# Tuning a minibinder against a bacterial nitroreductase

The target is a bacterial oxygen-insensitive NADPH nitroreductase: MNFSTLIEQRYSIREFQKNQPVEQDVLERILNAGRMAPSAKNLQPWKFKLVSSPDLLDAICSSYPADWLRSAPHILIVTGCRDQAWVRRQDSYNSLETDLAIAMDHMILAASYEGIATCWIAAFDPAILYPALELGSGEDVFAITPLGYAAPGAKGRPKSRKPLAEVAEFL

The starting binder has 69 residues: GLSALERLEALFKRLKSNPDFSFDEAPPNDPRLLEIMRQYDGLSVEERVAFNRFVPKQGDSEGLFYAHD

Backbone model:
Amino acid sequence: MNFSTLIEQRYSIREFQKNQPVEQDVLERILNAGRMAPSAKNLQPWKFKLVSSPDLLDAICSSYPADWLRSAPHILIVTGCRDQAWVRRQDSYNSLETDLAIAMDHMILAASYEGIATCWIAAFDPAILYPALELGSGEDVFAITPLGYAAPGAKGRPKSRKPLAEVAEFL
Amino acid sequence: GLSALERLEALFKRLKSNPDFSFDEAPPNDPRLLEIMRQYDGLSVEERVAFNRFVPKQGDSEGLFYAHD
């Protein structure tokens, strides 16, 4: 599979095969792709939590108003700690969310390569989600995604992207 | 009278059935969306859990897809 095909086939999928768990070695390859991501000063300020237990899945799903999320056999949670990330001295930019986004997108592309569907969720309710997790001091949830095989007939929404000329300049 | 949760559920149903409103197409600063969020923020955690279970039962909630596409 070439890279252009990979990025074109990756969609946000909103229905999963609940009774088809993802193989452990596939899950590990997905997590390893996140582990290999670059980060500012190589500080790697991330944790990846692969959740499969039914009680914890139910608790996480309570934080987001969608029944389709409950159809996934796994949820991947990406967290990080702001005090573990690089800070640009000149203006105090903190690289946490940048580093976490790179790692998460590596895992999303790896999932797509393995034939595993995802859907990036940032709009969970932290007041519901955080007590359900055993978060360390200063640890924040960046985003979550279901992981699973797409349900038969599940399709992503058609991609609508700005033309290249609108978003790119050659100088 | 109605509880905070029941008022929010009624507001959600009214907007869902309104032919002149779309959760998907409304801009982020639409005053009707802001009012839903304001009332949600006033709920207890237990009430928020209940509301999050209520929303999908009202049919396809594409306008409340808080995911990256």

The binder's second and third helices face target Ser62, Pro65, Asp125 and Ile128, while its tail reaches target Trp120, Arg14 and Arg157. All structures and outcomes here are computed, not measured. Each round swaps binder residues in the reference, the best design so far.

## Round 1

How should Leu64 to Met with Asp69 to Asn rank against the reference?

Prediction: Level, so neither is kept. Position 64 makes no lasting contact either way. Asn69 trades salt bridges with target Arg14 and Arg157 for hydrogen bonds to Arg14 and Arg161, which may compensate.

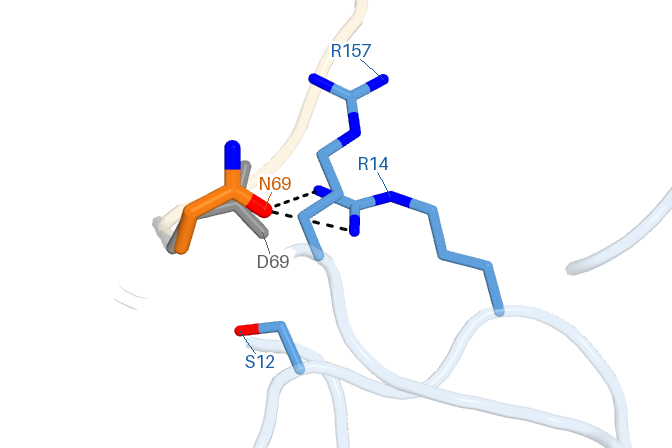
Asp69 to Asn (old side chain gray, new orange) with target Ser12, Arg14 and Arg157 (blue). The close-ups each come from a single predicted structure, whose polar contacts are dashed; the discussion ignores those that don't recur across predictions.

## Round 2

Does Tyr40 to Glu weaken binding?

Prediction: Yes, greatly. Tyr40 hydrogen-bonds to target Asp125 and rests against it, whereas the variant cannot be placed reliably. Glutamate probably repels that acid.

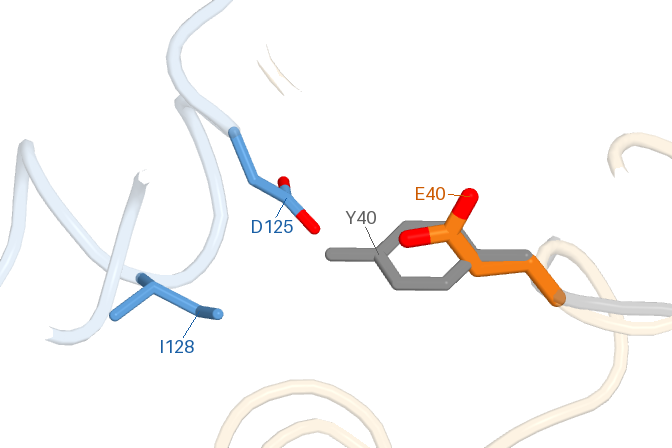
Tyr40 to Glu, overlaid on the earlier pose, with target Asp125 and Ile128.

## Round 3

How does Asn52 to Gln alter the interaction?

Prediction: It is diminished. Gln52 still touches target Pro65 but loses the hydrogen bond to the backbone of target Ser62, perhaps because the longer side chain misplaces its amide.

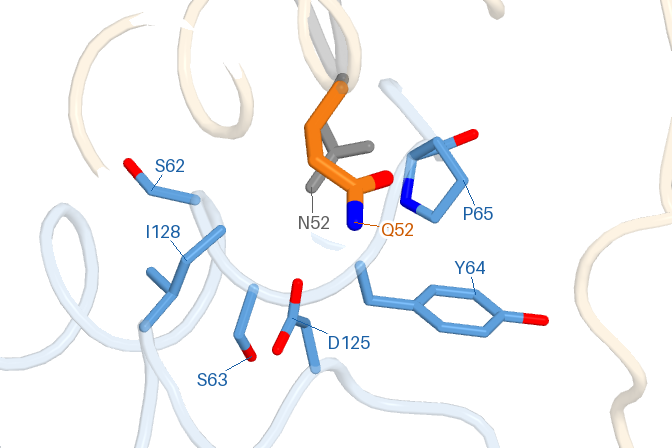
Asn52 to Gln with target Ser62, Ser63 and Pro65.

## Round 4

Do Asn52 to Leu and Ala67 to Val hurt or help binding?

Prediction: They help, and both enter the reference. Leu52 also loses the hydrogen bond, but nestles against target Ser63 and Pro65. Val67 meets target Trp68 and Cys119, where alanine only grazed the surface, and binder Glu62 gains a salt bridge to target Arg14. Better nonpolar packing is plausible, though neither swap is tested alone.

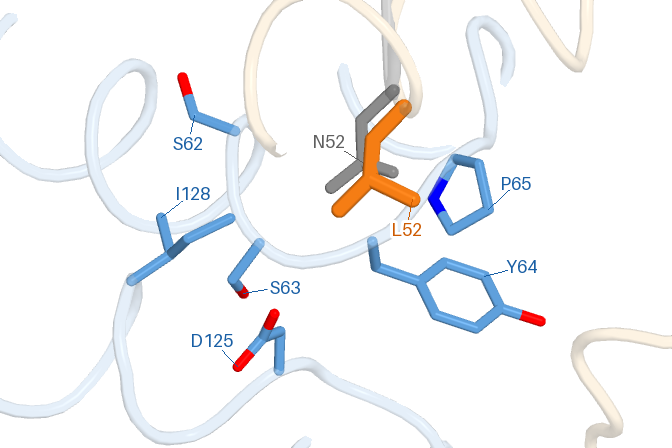
Asn52 to Leu with target Ser62, Ser63 and Pro65.

## Round 5

Is combining Val45 to Tyr, Glu62 to Leu and Tyr66 to Phe a downgrade?

Prediction: Yes, a large one, with no dependable pose. Leucine cannot keep Glu62's salt bridges to target Arg14 and Arg157. Val45 and Tyr66 only brush the target, but their replacements may share the blame.

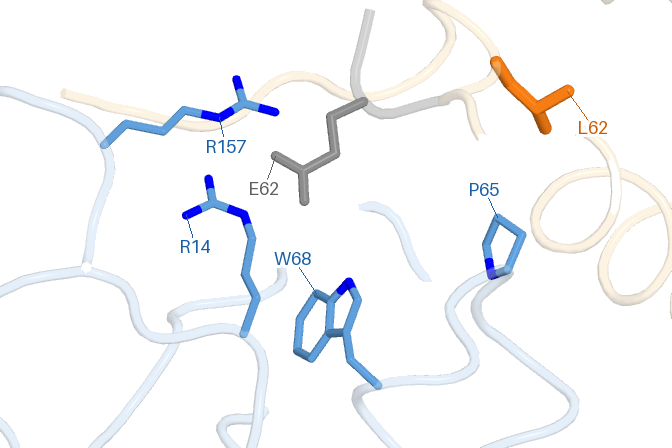
Glu62 to Leu, overlaid on the earlier pose, with target Arg14 and Arg157.

## Round 6

Where does a variant with Tyr40 to Glu, Arg48 to Met and Glu62 to Ser rank?

Prediction: Far below the reference, and its placement is uncertain. Target Asp125 loses two partners, and target Arg14 and Arg157 lose an acid. Given round 2, Glu40 alone might explain the drop.

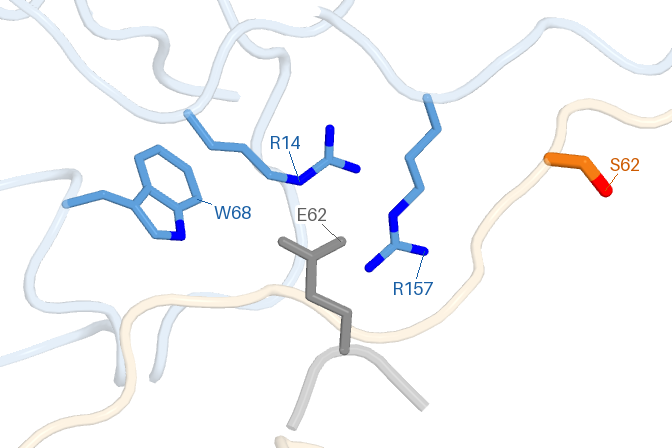
Glu62 to Ser, overlaid on the earlier pose, with target Arg14 and Arg157.

## Round 7

Does Pro56 to Ala make a weaker binder?

Prediction: Not weaker, just equivalent, so proline stays. Alanine keeps contact with target Pro65 and Ala66 but not Asp67, suggesting that this last contact matters little.

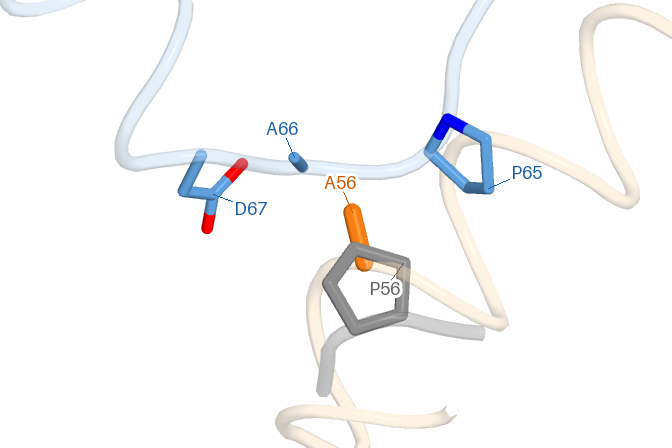
Pro56 to Ala with target Pro65, Ala66 and Asp67.

## Round 8

What does Asp69 to Gly do to the interaction?

Prediction: It weakens it. Glycine makes a backbone hydrogen bond to target Ser12 but loses the salt bridges to Arg14 and Arg157, and binder Val67 loses its packing. Unlike asparagine, glycine has no polar side chain to offer Arg14, which may explain the difference.

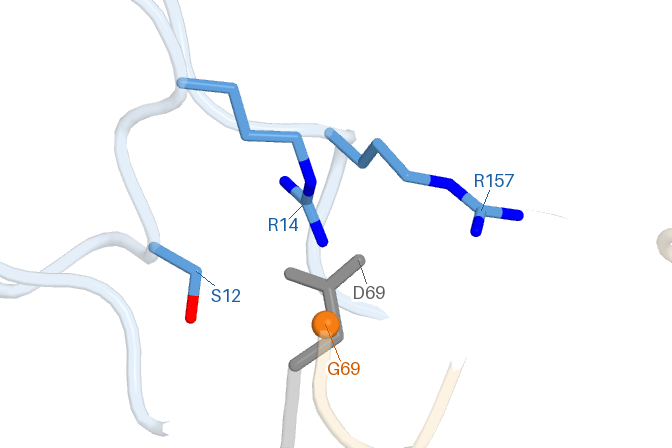
Asp69 to Gly with target Ser12, Arg14 and Arg157.

## Round 9

Does Tyr40 to Lys with Pro56 to Ala hurt or help?

Prediction: It hurts badly. Lys40 forms a salt bridge with target Asp125, yet binder Leu52 leaves target Ser63 and binder Val55 leaves target Pro65. Since Ala56 alone is tolerated, lysine is the likelier cause: opposite charge seems no substitute for tyrosine's ring and hydroxyl.

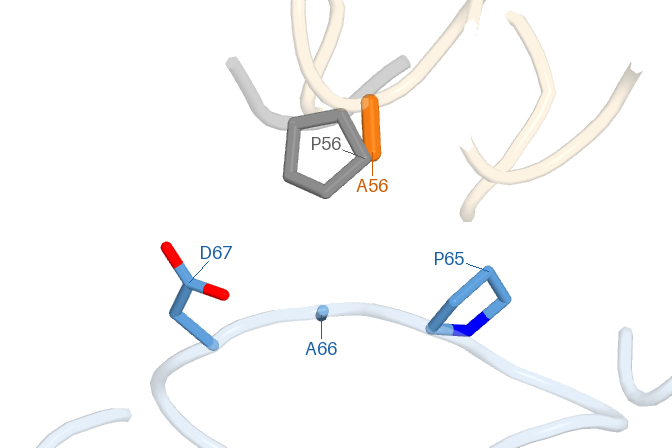
Pro56 to Ala with target Pro65, Ala66 and Asp67.

## Round 10

Should Glu62 to Leu count as a downgrade?

Prediction: Yes. Leucine leans on target Arg157 but forfeits the salt bridges to it and Arg14, so charge appears to matter. The drop is smaller than in round 5, implicating the other swaps there too.

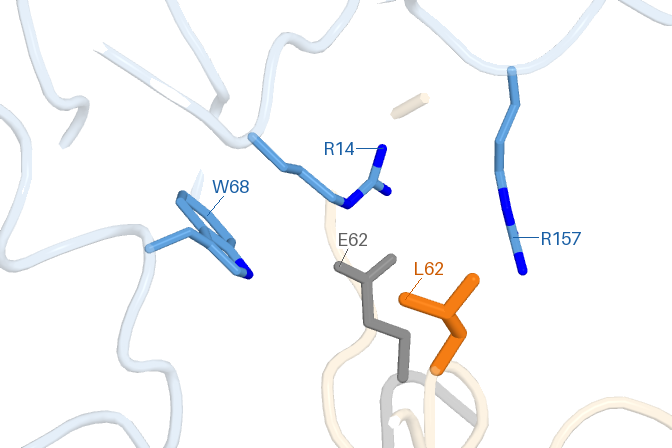
Glu62 to Leu with target Arg14, Trp68 and Arg157.

## Round 11

How should Arg48 to Met rank?

Prediction: Far below the reference. Methionine is long but uncharged, so it cannot keep the salt bridge to target Asp125, and no convincing pose emerges. That bridge probably anchors the third helix.

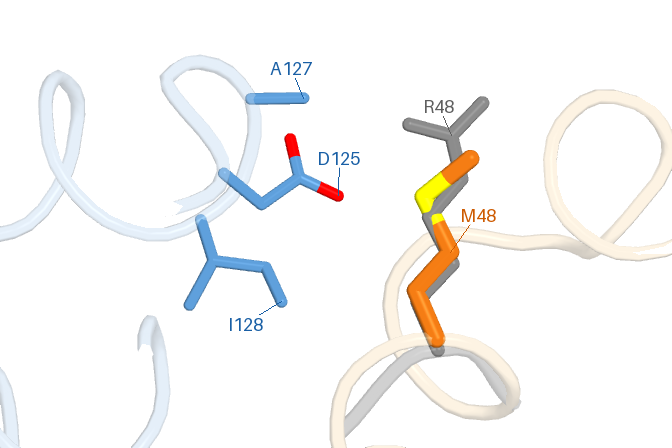
Arg48 to Met, overlaid on the earlier pose, with target Asp125, Ala127 and Ile128.

## Round 12

Do Asp60 to Gly, His68 to Phe and Asp69 to Glu weaken binding?

Prediction: No, they strengthen it, and all three carry forward. Gly60 gives up a salt bridge to target Arg157. Phe68 keeps the backbone hydrogen bonds to target Ser12 and Trp120 and extends its packing to Ala122. Glu69 retains the arginine salt bridges and adds backbone hydrogen bonds to target Arg10 and Arg161. No single swap can be credited.

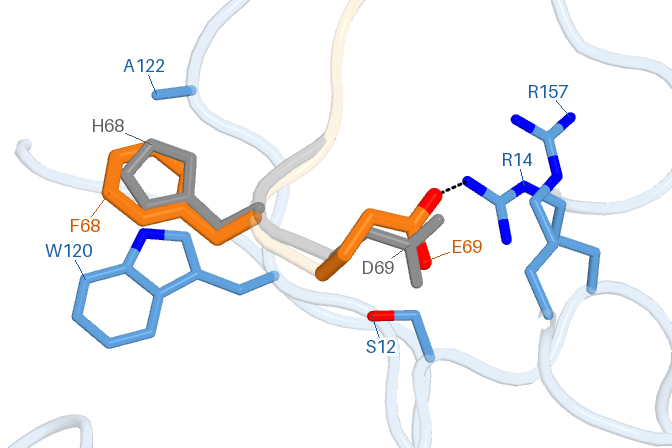
Asp69 to Glu and His68 to Phe with target Arg14, Trp120, Ala122 and Arg157.

## Round 13

How does Phe68 to Leu affect the interaction?

Prediction: It is essentially unaltered, and Phe68 stays. Leucine loses target Ala122 but preserves the backbone hydrogen bonds and the packing against target Trp120, so an aromatic ring seems optional.

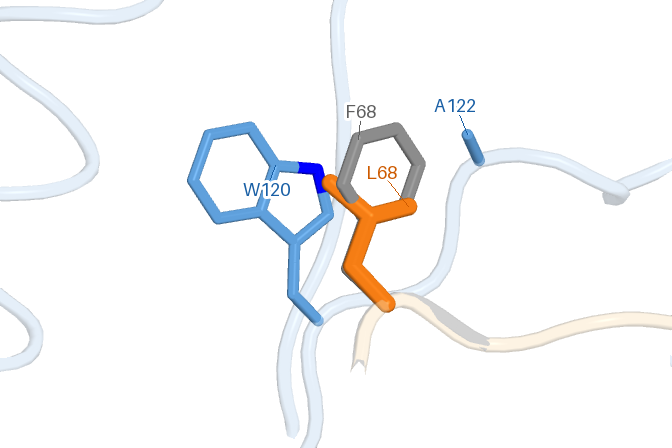
Phe68 to Leu with target Trp120 and Ala122.

## Round 14

Do Tyr66 to Leu and Glu69 to Phe help or hurt?

Prediction: They hurt greatly. Phe69 abandons the target's arginines for its Pro65, Leu66 finds no stable contact, and binder Phe65 loses target Tyr64. Removing the terminal polar side chain may dislodge the tail, though Leu66 could contribute.

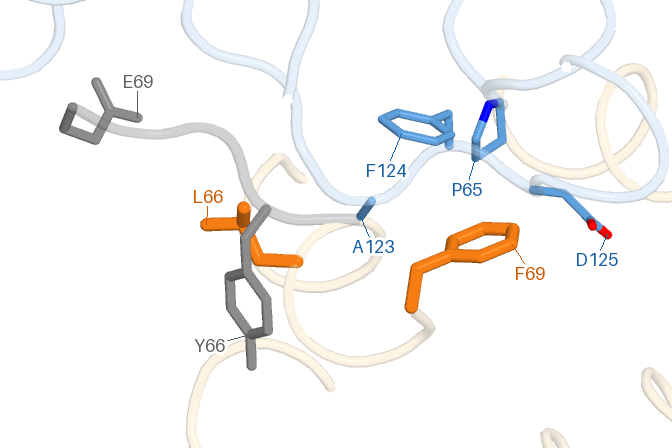
Glu69 to Phe and Tyr66 to Leu, the old binder overlaid on the new pose, with target Pro65 and Ala123.

## Round 15

Are Leu52 to Lys, Pro56 to Phe and Glu62 to Ile together a downgrade?

Prediction: Yes, a steep one. Lys52 hydrogen-bonds to the target backbone at Ser63 and Ala123, and Phe56 reaches target Tyr64. However, Ile62 loses the arginine salt bridges, and binder Val55 and Phe65 come off target Pro65. Lost charge and crowding may both contribute.

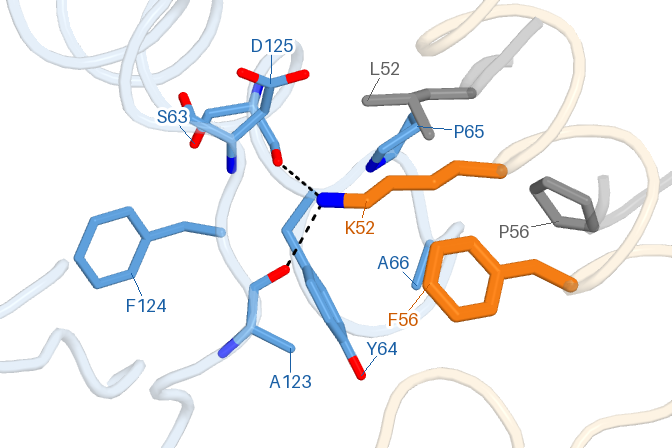
Leu52 to Lys and Pro56 to Phe with target Ser63, Tyr64, Pro65 and Ala123.

## Round 16

Where does Tyr66 to Pro rank?

Prediction: Above the reference, which it replaces. Both residues only skim target Tyr64 and Ala123, so contacts do not explain the gain. Proline may stiffen the tail in a suitable shape.

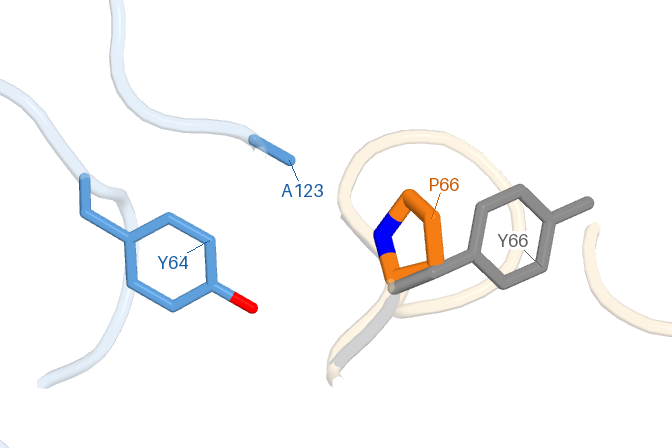
Tyr66 to Pro with target Tyr64 and Ala123.

## What the target wants

The best design carries the swaps from rounds 4, 12 and 16 and is predicted to bind far better than the start: GLSALERLEALFKRLKSNPDFSFDEAPPNDPRLLEIMRQYDGLSVEERVAFLRFVPKQGGSEGLFPVFE

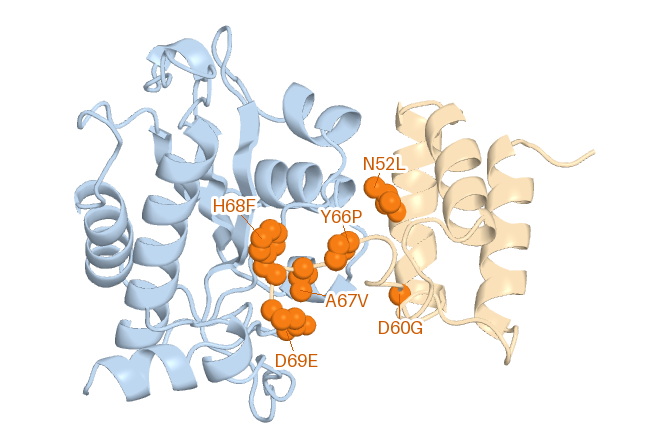
The final complex, target pale blue and binder pale orange, with changed side chains as orange spheres.

On the binder's helices, the predictions favor Tyr40 and Arg48 facing target Asp125, with nonpolar Val49 against target Ser62 and Ile128, and Leu52, Val55 and a small residue at 56 around target Pro65.

In the tail, they favor acids at 62 and 69 for target Arg14 and Arg157, although Asn69 appears tolerable. Between them, the favored design has Phe65 against target Tyr64, proline at 66, Val67 against target Trp68 and Cys119, and phenylalanine or leucine at 68 against target Trp120.

They argue against a charge at 40, losing the charge at 48 or 62, glutamine at 52 and glycine at 69. Lysine at 52 and phenylalanine at 56 or 69 are also suspect, though tested only in combinations.